# A Minibinder for a TF-B3 Domain Protein from *Erythranthe guttata*

Two phenylalanines, side by side, close the target's chain. They are large, flat and greasy, and the second-to-last of them is the most distinctive feature of the site studied here. The target is a TF-B3 domain-containing protein from the monkeyflower *Erythranthe guttata*; B3 domains are best known as plant DNA-binding modules. The binder is a minibinder of 90 residues built from helices.

No binding was ever measured: the structures and the outcomes described here are both computed by a structure prediction model.

Target sequence: MQRAAELLARLEQEYNLPSFVKCMLPSNVSQGFWLHLPKKFCTVNLPNEDTPVVLVDELGREHTTSYLLGRNGLSAGWRAFSMKHKLLKGDLLIFLLTEPCKFKVIHFF

Starting binder sequence: MDLEELLNGISEEQKEKIRNMSLEEFIAFLEYLISQYKAYVKEADKESARELKKKFYRVLRTAIKIQLKANGSEESKRKIANAIYFLLNQ

The distinctive residue is the target's F108. Around it lie other greasy strand residues of the target (L92, I94, L96 and I106), with the acidic E58 and D91 close by. A second greasy area is formed by the target's first helix, with A4, L7, L8 and L11. Between the two, the target's Y15, N16, L17 and S19 make a more polar stretch.

The starting binder covered this surface with three helices. Helix 3 lay along the target's first helix. Helix 4 ran past F108, with Y57, L60, R61 and I64 all touching it. Helix 5 placed N82, Y85 and F86 around Y15 and L17. Each candidate below was made from the best design so far and compared with it.

1. The first candidate carried K54R + Y57R, both in the binder's helix 4. K54 had packed against the target's F109. Y57 had hydrogen-bonded to the target's E58 and lain against H107, F108 and F109. When K54R + Y57R was introduced into the best design so far, predicted binding to the target declined sharply, and the starting design was kept. Neither new arginine was placed with any confidence, so the contacts do not explain the loss, and it cannot be assigned to one mutation or the other.

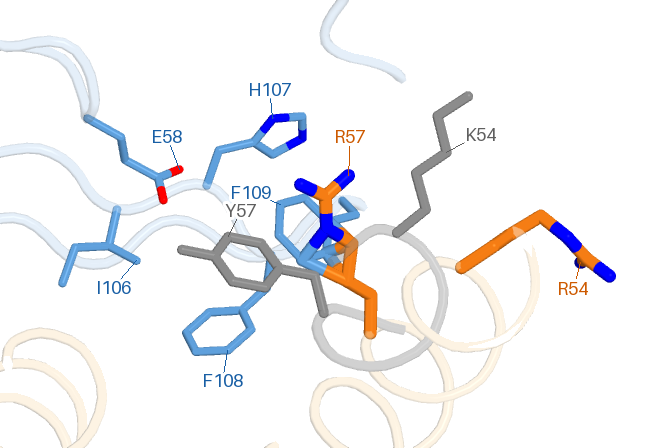
Close-up of Y57R and K54R, with the old side chains in gray, the new ones in orange, and target residues E58, I106, H107, F108 and F109 in blue. The close-ups each come from a single predicted structure, whose polar contacts are dashed; the text counts only contacts that most of the models share.

2. The next candidate carried E24S + I27M, on helix 3 of the binder. E24 had rested on the target's A4, A5 and L8, while I27 had packed against L7. As for E24S + I27M, the binder ended up with worse predicted binding, and the starting design remained the best so far. S24 kept only a slight contact with A4 and L8, and M27 moved its packing from L7 to L8. Serine is much smaller than glutamate, which may account for the thinner contact at position 24, though the two mutations were not separated.

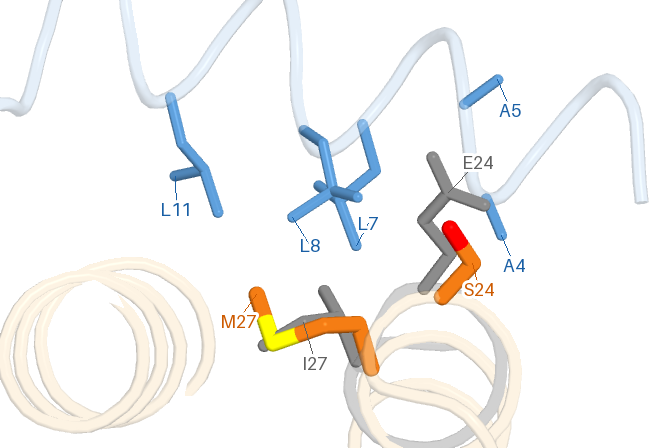
Close-up of I27M and E24S beside target residues A4, A5, L7, L8 and L11.

3. This candidate combined I27V + Y57R + L60M + R61G. In the binder, I27 had packed on the target's L7, and Y57 had held E58 by a hydrogen bond while covering H107, F108 and F109. L60 had packed on F108, and R61 had formed a salt bridge with D91 and touched L92 and F108. I27V + Y57R + L60M + R61G: a better binder, by prediction, and all four mutations were carried forward. R57 now formed a salt bridge with E58, hydrogen-bonded to the backbone of H107 and packed on F108 and F109. V27 reached both L7 and L8, M60 stayed on F108, and G61 gave up the D91 salt bridge, keeping only slight contacts. The positive arginine suits the negative E58, a likely but unisolated contribution; in the first candidate, the same mutation had come with a loss.

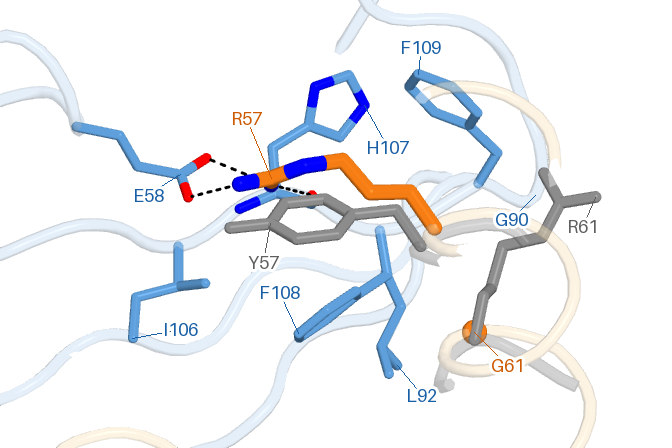
Close-up of Y57R and R61G beside target residues E58, G90, L92, I106, H107, F108 and F109.

4. Here the mutations were A28L + K77Q. The binder's A28, in helix 3, had only grazed the target's A4, and K77, in helix 5, had only grazed V21. Under A28L + K77Q, the predicted affinity of this binder moved upward, and both mutations were carried forward. L28 packed properly on A4, while Q77 packed on V21 and hydrogen-bonded to its backbone. Elsewhere in the binder, A81 gained contact with L96, whereas L23 lost L8 and E24 lost A5. Leucine offers more greasy surface than alanine, which probably helped at A4, but the share of each mutation is unknown.

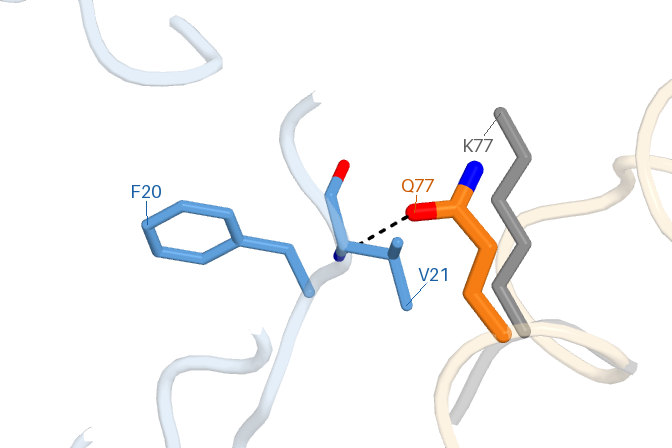
Close-up of K77Q beside target residues F20 and V21.

5. A single mutation, I84V, was made in helix 5 of the binder. I84 had packed on the target's I94 and F108, in the greasy heart of the site. The I84V variant was a keeper, predicted to bind the target better, and V84 was carried forward. The new valine touched the same two residues, I94 and F108. Valine is slightly smaller than isoleucine and just as greasy, so it may simply fit more comfortably, but the contacts themselves do not explain the gain.

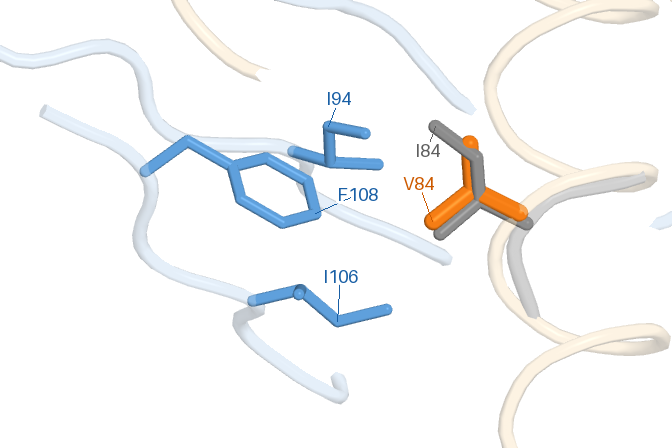
Close-up of I84V beside target residues I94, I106 and F108.

6. This candidate carried L28Y + E74Q + N82V + A83S. The binder's L28 had packed on the target's R3 and A4, E74 on K40, and A83 had barely met L11. N82 had been far busier: it packed on Y15, N16 and L17, and hydrogen-bonded to S19 and to the backbone of N16 and L17. When L28Y + E74Q + N82V + A83S was introduced into the best design so far, predicted binding declined sharply, and none of the four was kept. Y28 and Q74 held their predecessors' contacts, and S83 touched L8 and L11 only lightly. V82 kept Y15 alone, and the binder's R78 and A81 lost N16 and L96. Valine's side chain cannot hydrogen-bond, a plausible reason for much of the harm, although four mutations changed together.

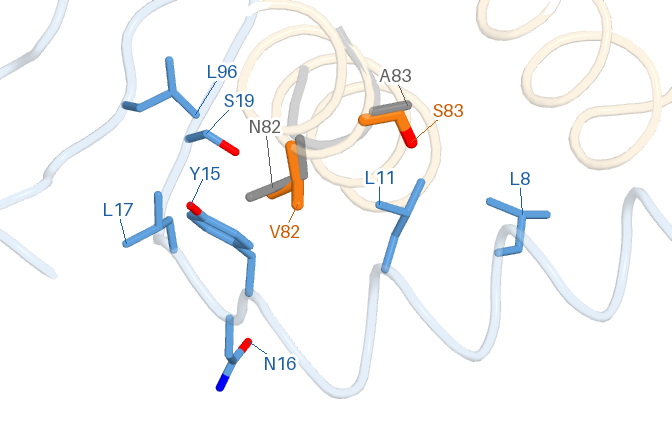
Close-up of N82V and A83S beside target residues L8, L11, Y15, N16, L17, S19 and L96.

7. The mutations were K17E + R57F + G61K + E74A. The binder's K17 had no steady contact with the target. R57 had its salt bridge with E58, its hydrogen bond to the H107 backbone and its packing on F108 and F109; G61 had grazed L92, F108 and F109; E74 had packed on K40. As for K17E + R57F + G61K + E74A, the binder ended up with predicted binding about as good as before, and the earlier design was retained. F57 kept only F108, and A74 lost K40. K61, however, packed on L92, F108 and F109 and hydrogen-bonded to the F109 backbone, while the binder's K53 picked up a salt bridge with E58 and packing on F109. L88 also reached I106. The positive charge of K53 may have stood in for that of R57 at E58.

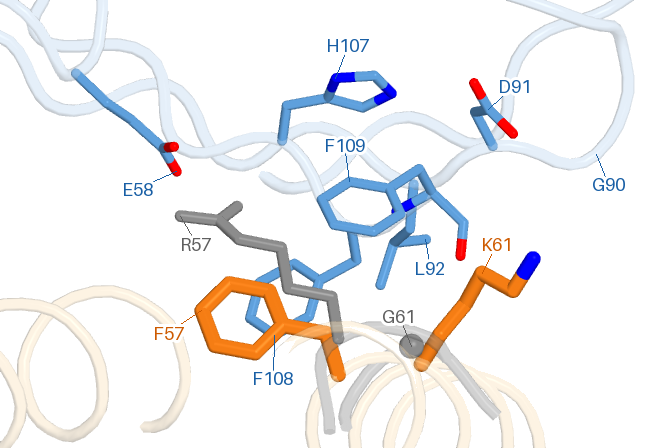
Close-up of R57F and G61K beside target residues E58, G90, D91, L92, H107, F108 and F109.

8. N82Q stood alone in this candidate. The binder's N82 had packed on the target's Y15, N16 and L17, with hydrogen bonds to S19 and to the backbone of N16 and L17. N82Q: a much worse binder, by prediction, so N82 stayed. Q82 still hydrogen-bonded to backbone, now that of Y15 and L17, and packed on N16, but it lost S19. Farther off, R57 lost F109, I64 lost F108 and Q77 lost V21, while E24 gained A4 and L88 gained I106. Glutamine carries the same polar group as asparagine on a longer side chain, so size is the likely difficulty.

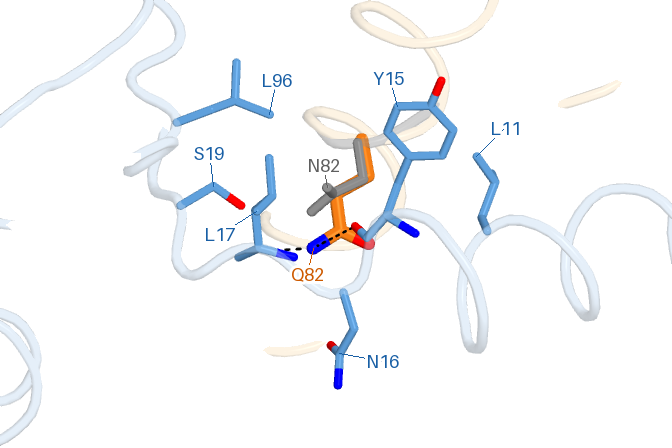
Close-up of N82Q beside target residues L11, Y15, N16, L17, S19 and L96.

9. This candidate joined E24Q + K54E + L68A + N82L. The binder's E24 had packed on the target's L8, K54 had lightly touched F109, and L68 had packed on V21. N82 had its usual packing and hydrogen bonds around Y15, N16, L17 and S19. Under E24Q + K54E + L68A + N82L, the predicted affinity of this binder moved steeply downward, and the mutations were dropped. None of the four new side chains was placed reliably, so there are no new contacts to read. Leucine, like valine, cannot hydrogen-bond through its side chain, which may be part of the cause, but the other three changes cannot be excluded.

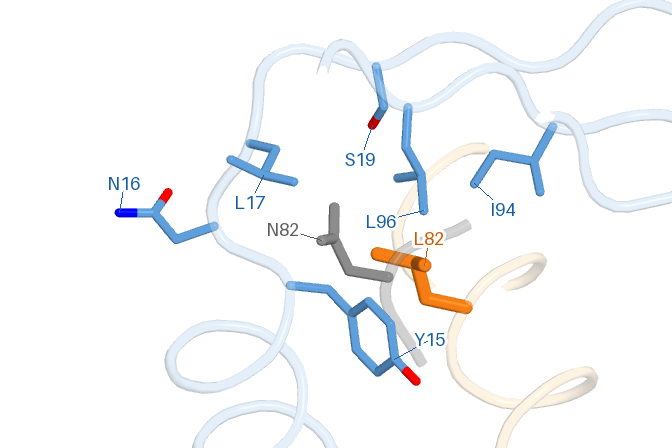
Close-up of N82L beside target residues Y15, N16, L17, S19, I94 and L96.

10. L6M changed a residue in helix 1 of the binder. L6 had no steady contact with the target. The L6M variant brought no gain and no loss in predicted binding, and L6 was retained. M6 made no steady contact either. One greasy side chain had replaced another away from the interface, which fits the lack of effect.

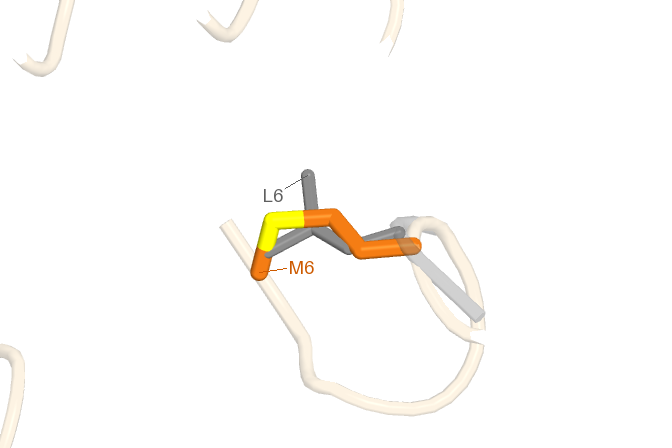
Close-up of L6M, with no target residue close enough to be drawn.

11. The mutations here were L28H + G61S + K65R + V84T. In the binder, L28 had packed on the target's R3 and A4, and G61 had grazed L92, F108 and F109. K65 had hydrogen-bonded to the backbone of G90 and F109 and packed on L92, while V84 had packed on I94 and F108. When L28H + G61S + K65R + V84T was introduced into the best design so far, predicted binding fell a long way, and all four were dropped. H28 kept only A4, and R65 kept only its hydrogen bond to the G90 backbone. S61 packed on F108 and hydrogen-bonded to the F109 backbone, and T84 held I94 and F108. The binder's I64 and F86 lost F108 and R10, while K79 gained L8. Threonine puts a polar group among greasy neighbors, one possible cause among several.

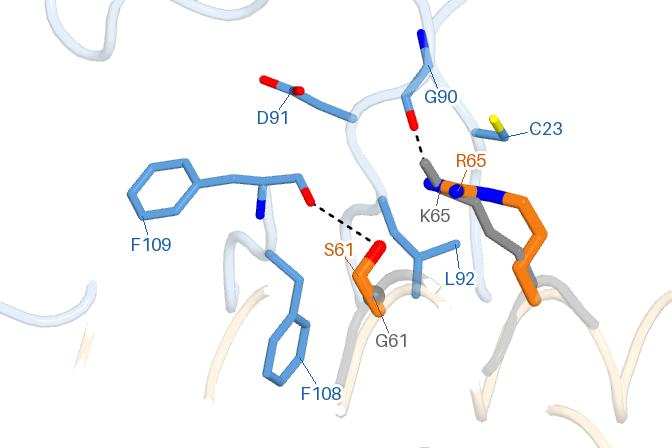
Close-up of K65R and G61S beside target residues C23, G90, D91, L92, F108 and F109.

12. I64V was tested by itself in helix 4. The binder's I64 had packed on the target's L92 and F108. As for I64V, the binder ended up with predicted binding about as good as before, and I64 was kept. V64 held L92 but no longer packed on F108. Valine is smaller but equally greasy, and other binder residues still covered F108, which may be why the loss did not tell.

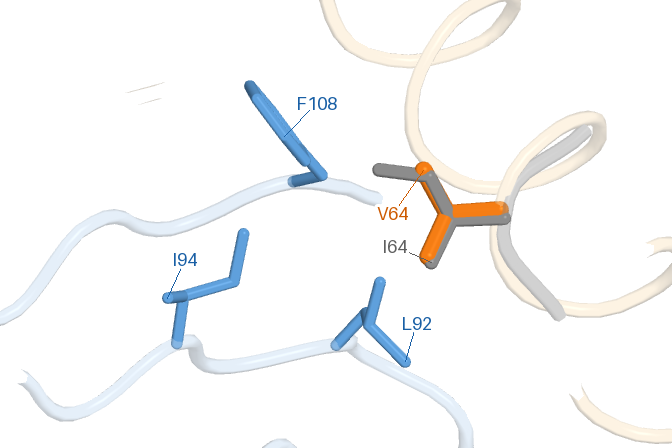
Close-up of I64V beside target residues L92, I94 and F108.

13. K54R + Q67F followed, both in helix 4 of the binder. K54 had barely met the target's F109, and Q67 had no steady contact. K54R + Q67F: no real change in predicted binding, and neither was adopted. R54 packed more fully on F109, while F67 still met nothing on the target. Arginine keeps lysine's positive charge, so little had changed in kind.

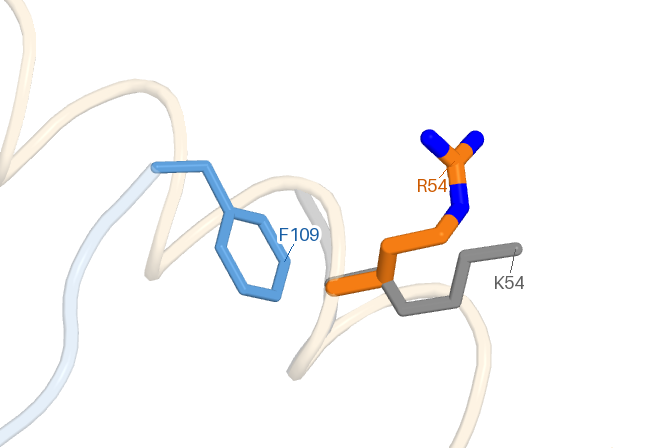
Close-up of K54R beside target residue F109.

14. L23I was a single mutation in helix 3. The binder's L23 had touched the target's L8 in the starting design, but no longer had a steady contact in the best design so far. Under L23I, the predicted affinity of this binder hardly moved, and L23 stayed. I23 found no steady contact either. The two side chains are alike in size and greasiness, which agrees with the result.

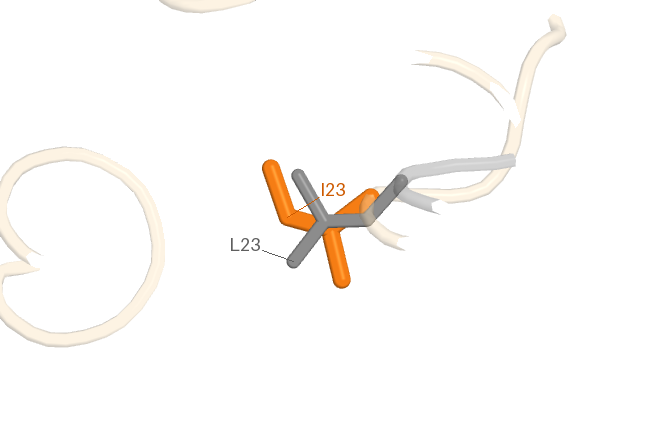
Close-up of L23I, with no target residue close enough to be drawn.

15. This candidate paired Y40L + K54R. The binder's Y40, in helix 3, had no steady contact with the target, and K54 had only a light one with F109. The Y40L + K54R variant showed no gain and no loss in predicted binding, and the earlier design was retained. L40 remained clear of the target, and R54 touched F109 as lightly as the lysine had. The unchanged charge at position 54 fits this outcome.

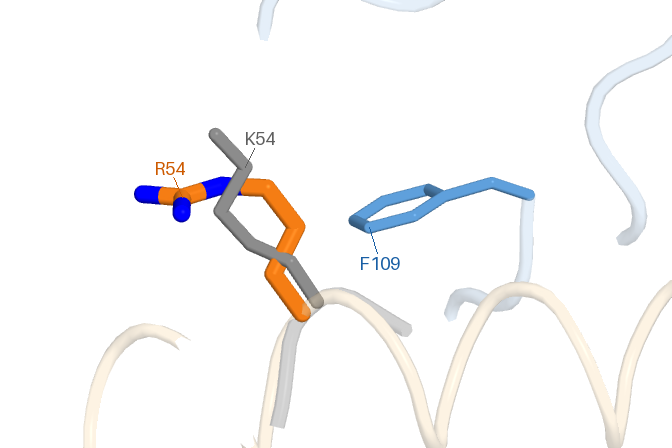
Close-up of K54R beside target residue F109.

16. Q36E + A44G altered two binder residues, one in helix 3 and one in a loop, neither with steady contact to the target. When Q36E + A44G was introduced into the best design so far, predicted binding dropped severely, and both mutations were rejected. Neither E36 nor G44 was placed with confidence. The contacts do not explain this; the trouble may lie within the binder's own fold, but that is only a guess.

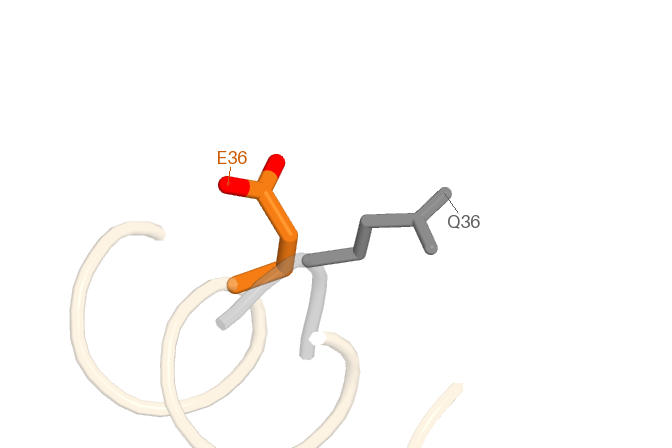
Close-up of Q36E, with the variant laid onto the earlier design's pose and no target residue close enough to be drawn.

17. M60I + L68F changed two greasy residues of helix 4. The binder's M60 had packed on the target's F108, and L68 on V21. As for M60I + L68F, the binder ended up with worse predicted binding, and M60 and L68 were kept. I60 still packed on F108 and F68 on V21, but the binder's I64 lost F108 and A81 lost L96. Phenylalanine is bulkier than leucine and may have pushed neighbors aside, though M60I could equally be responsible.

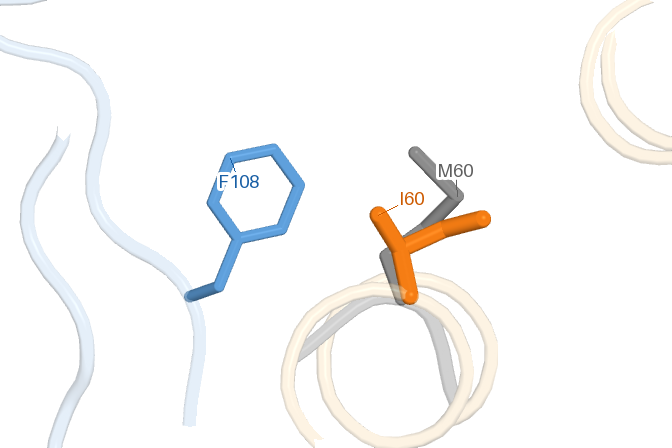
Close-up of M60I beside target residue F108.

18. S11T + R57K paired a loop residue with a helix 4 contact. The binder's S11 had no steady contact with the target. R57 had its salt bridge with E58, its hydrogen bond to the H107 backbone and its packing on F108 and F109. S11T + R57K: no real change in predicted binding, and the earlier design was kept. T11 stayed clear of the target, and K57 reproduced every contact of the arginine. Lysine carries the same positive charge, which probably explains the even result.

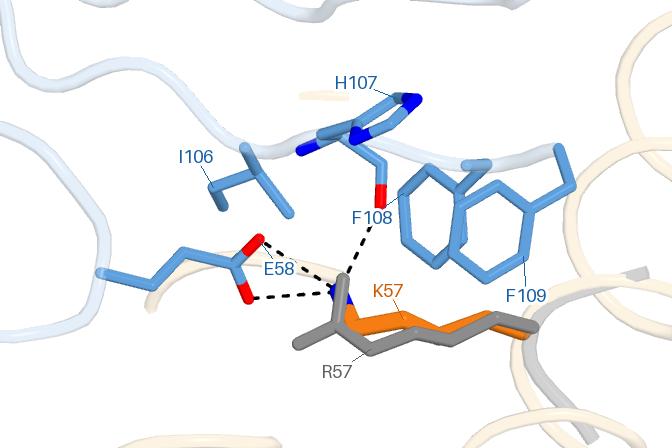
Close-up of R57K beside target residues E58, I106, H107, F108 and F109.

The best design overall was therefore the one reached with I84V. It carries I27V, A28L, Y57R, L60M, R61G, K77Q and I84V, and it is predicted to bind far better than the starting design.

Final binder sequence: MDLEELLNGISEEQKEKIRNMSLEEFVLFLEYLISQYKAYVKEADKESARELKKKFRRVMGTAIKIQLKANGSEESQRKIANAVYFLLNQ

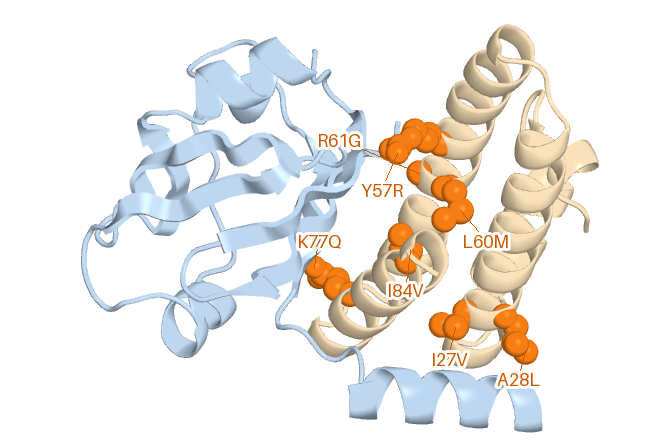
The whole final complex, with the target in pale blue, the binder in pale orange, and the side chains that differ from the start shown as orange spheres.

What does this target want from a binder? The predictions favor, above all, an asparagine at binder position 82, facing the target's Y15, N16, L17 and S19. The longer glutamine alone was costly there, and valine and leucine each came with large losses in mixed candidates. A small side chain that can hydrogen-bond appears to be needed.

Around F108, the predictions favor greasy side chains of modest size. Valine at position 84 beat isoleucine in a clean comparison, while threonine there appeared only in a losing group. Position 64 accepts isoleucine or valine. Methionine at 60 and leucine at 68 are the safer choices, though their replacements were never tested singly.

Near E58, a positive residue at position 57 is a sensible choice, and arginine and lysine look interchangeable. It is not an absolute rule, since phenylalanine was tolerated when other mutations brought new lysine contacts. K65, which reaches the backbone of G90 and F109, is best left alone, although its arginine variant was tested only in company.

Along the target's first helix, leucine at position 28 and valine at 27 belong to the best design, and glutamine at 77 suits the V21 backbone, but none of these was isolated. Y85 and F86 cover much of the target's surface and were never varied, so their importance is presumed.

The predictions advise against removing the hydrogen-bonding group at 82, placing polar groups beside I94 and F108, and assuming that positions far from the target are free to change: Q36E + A44G touched nothing there and still came with a large predicted loss.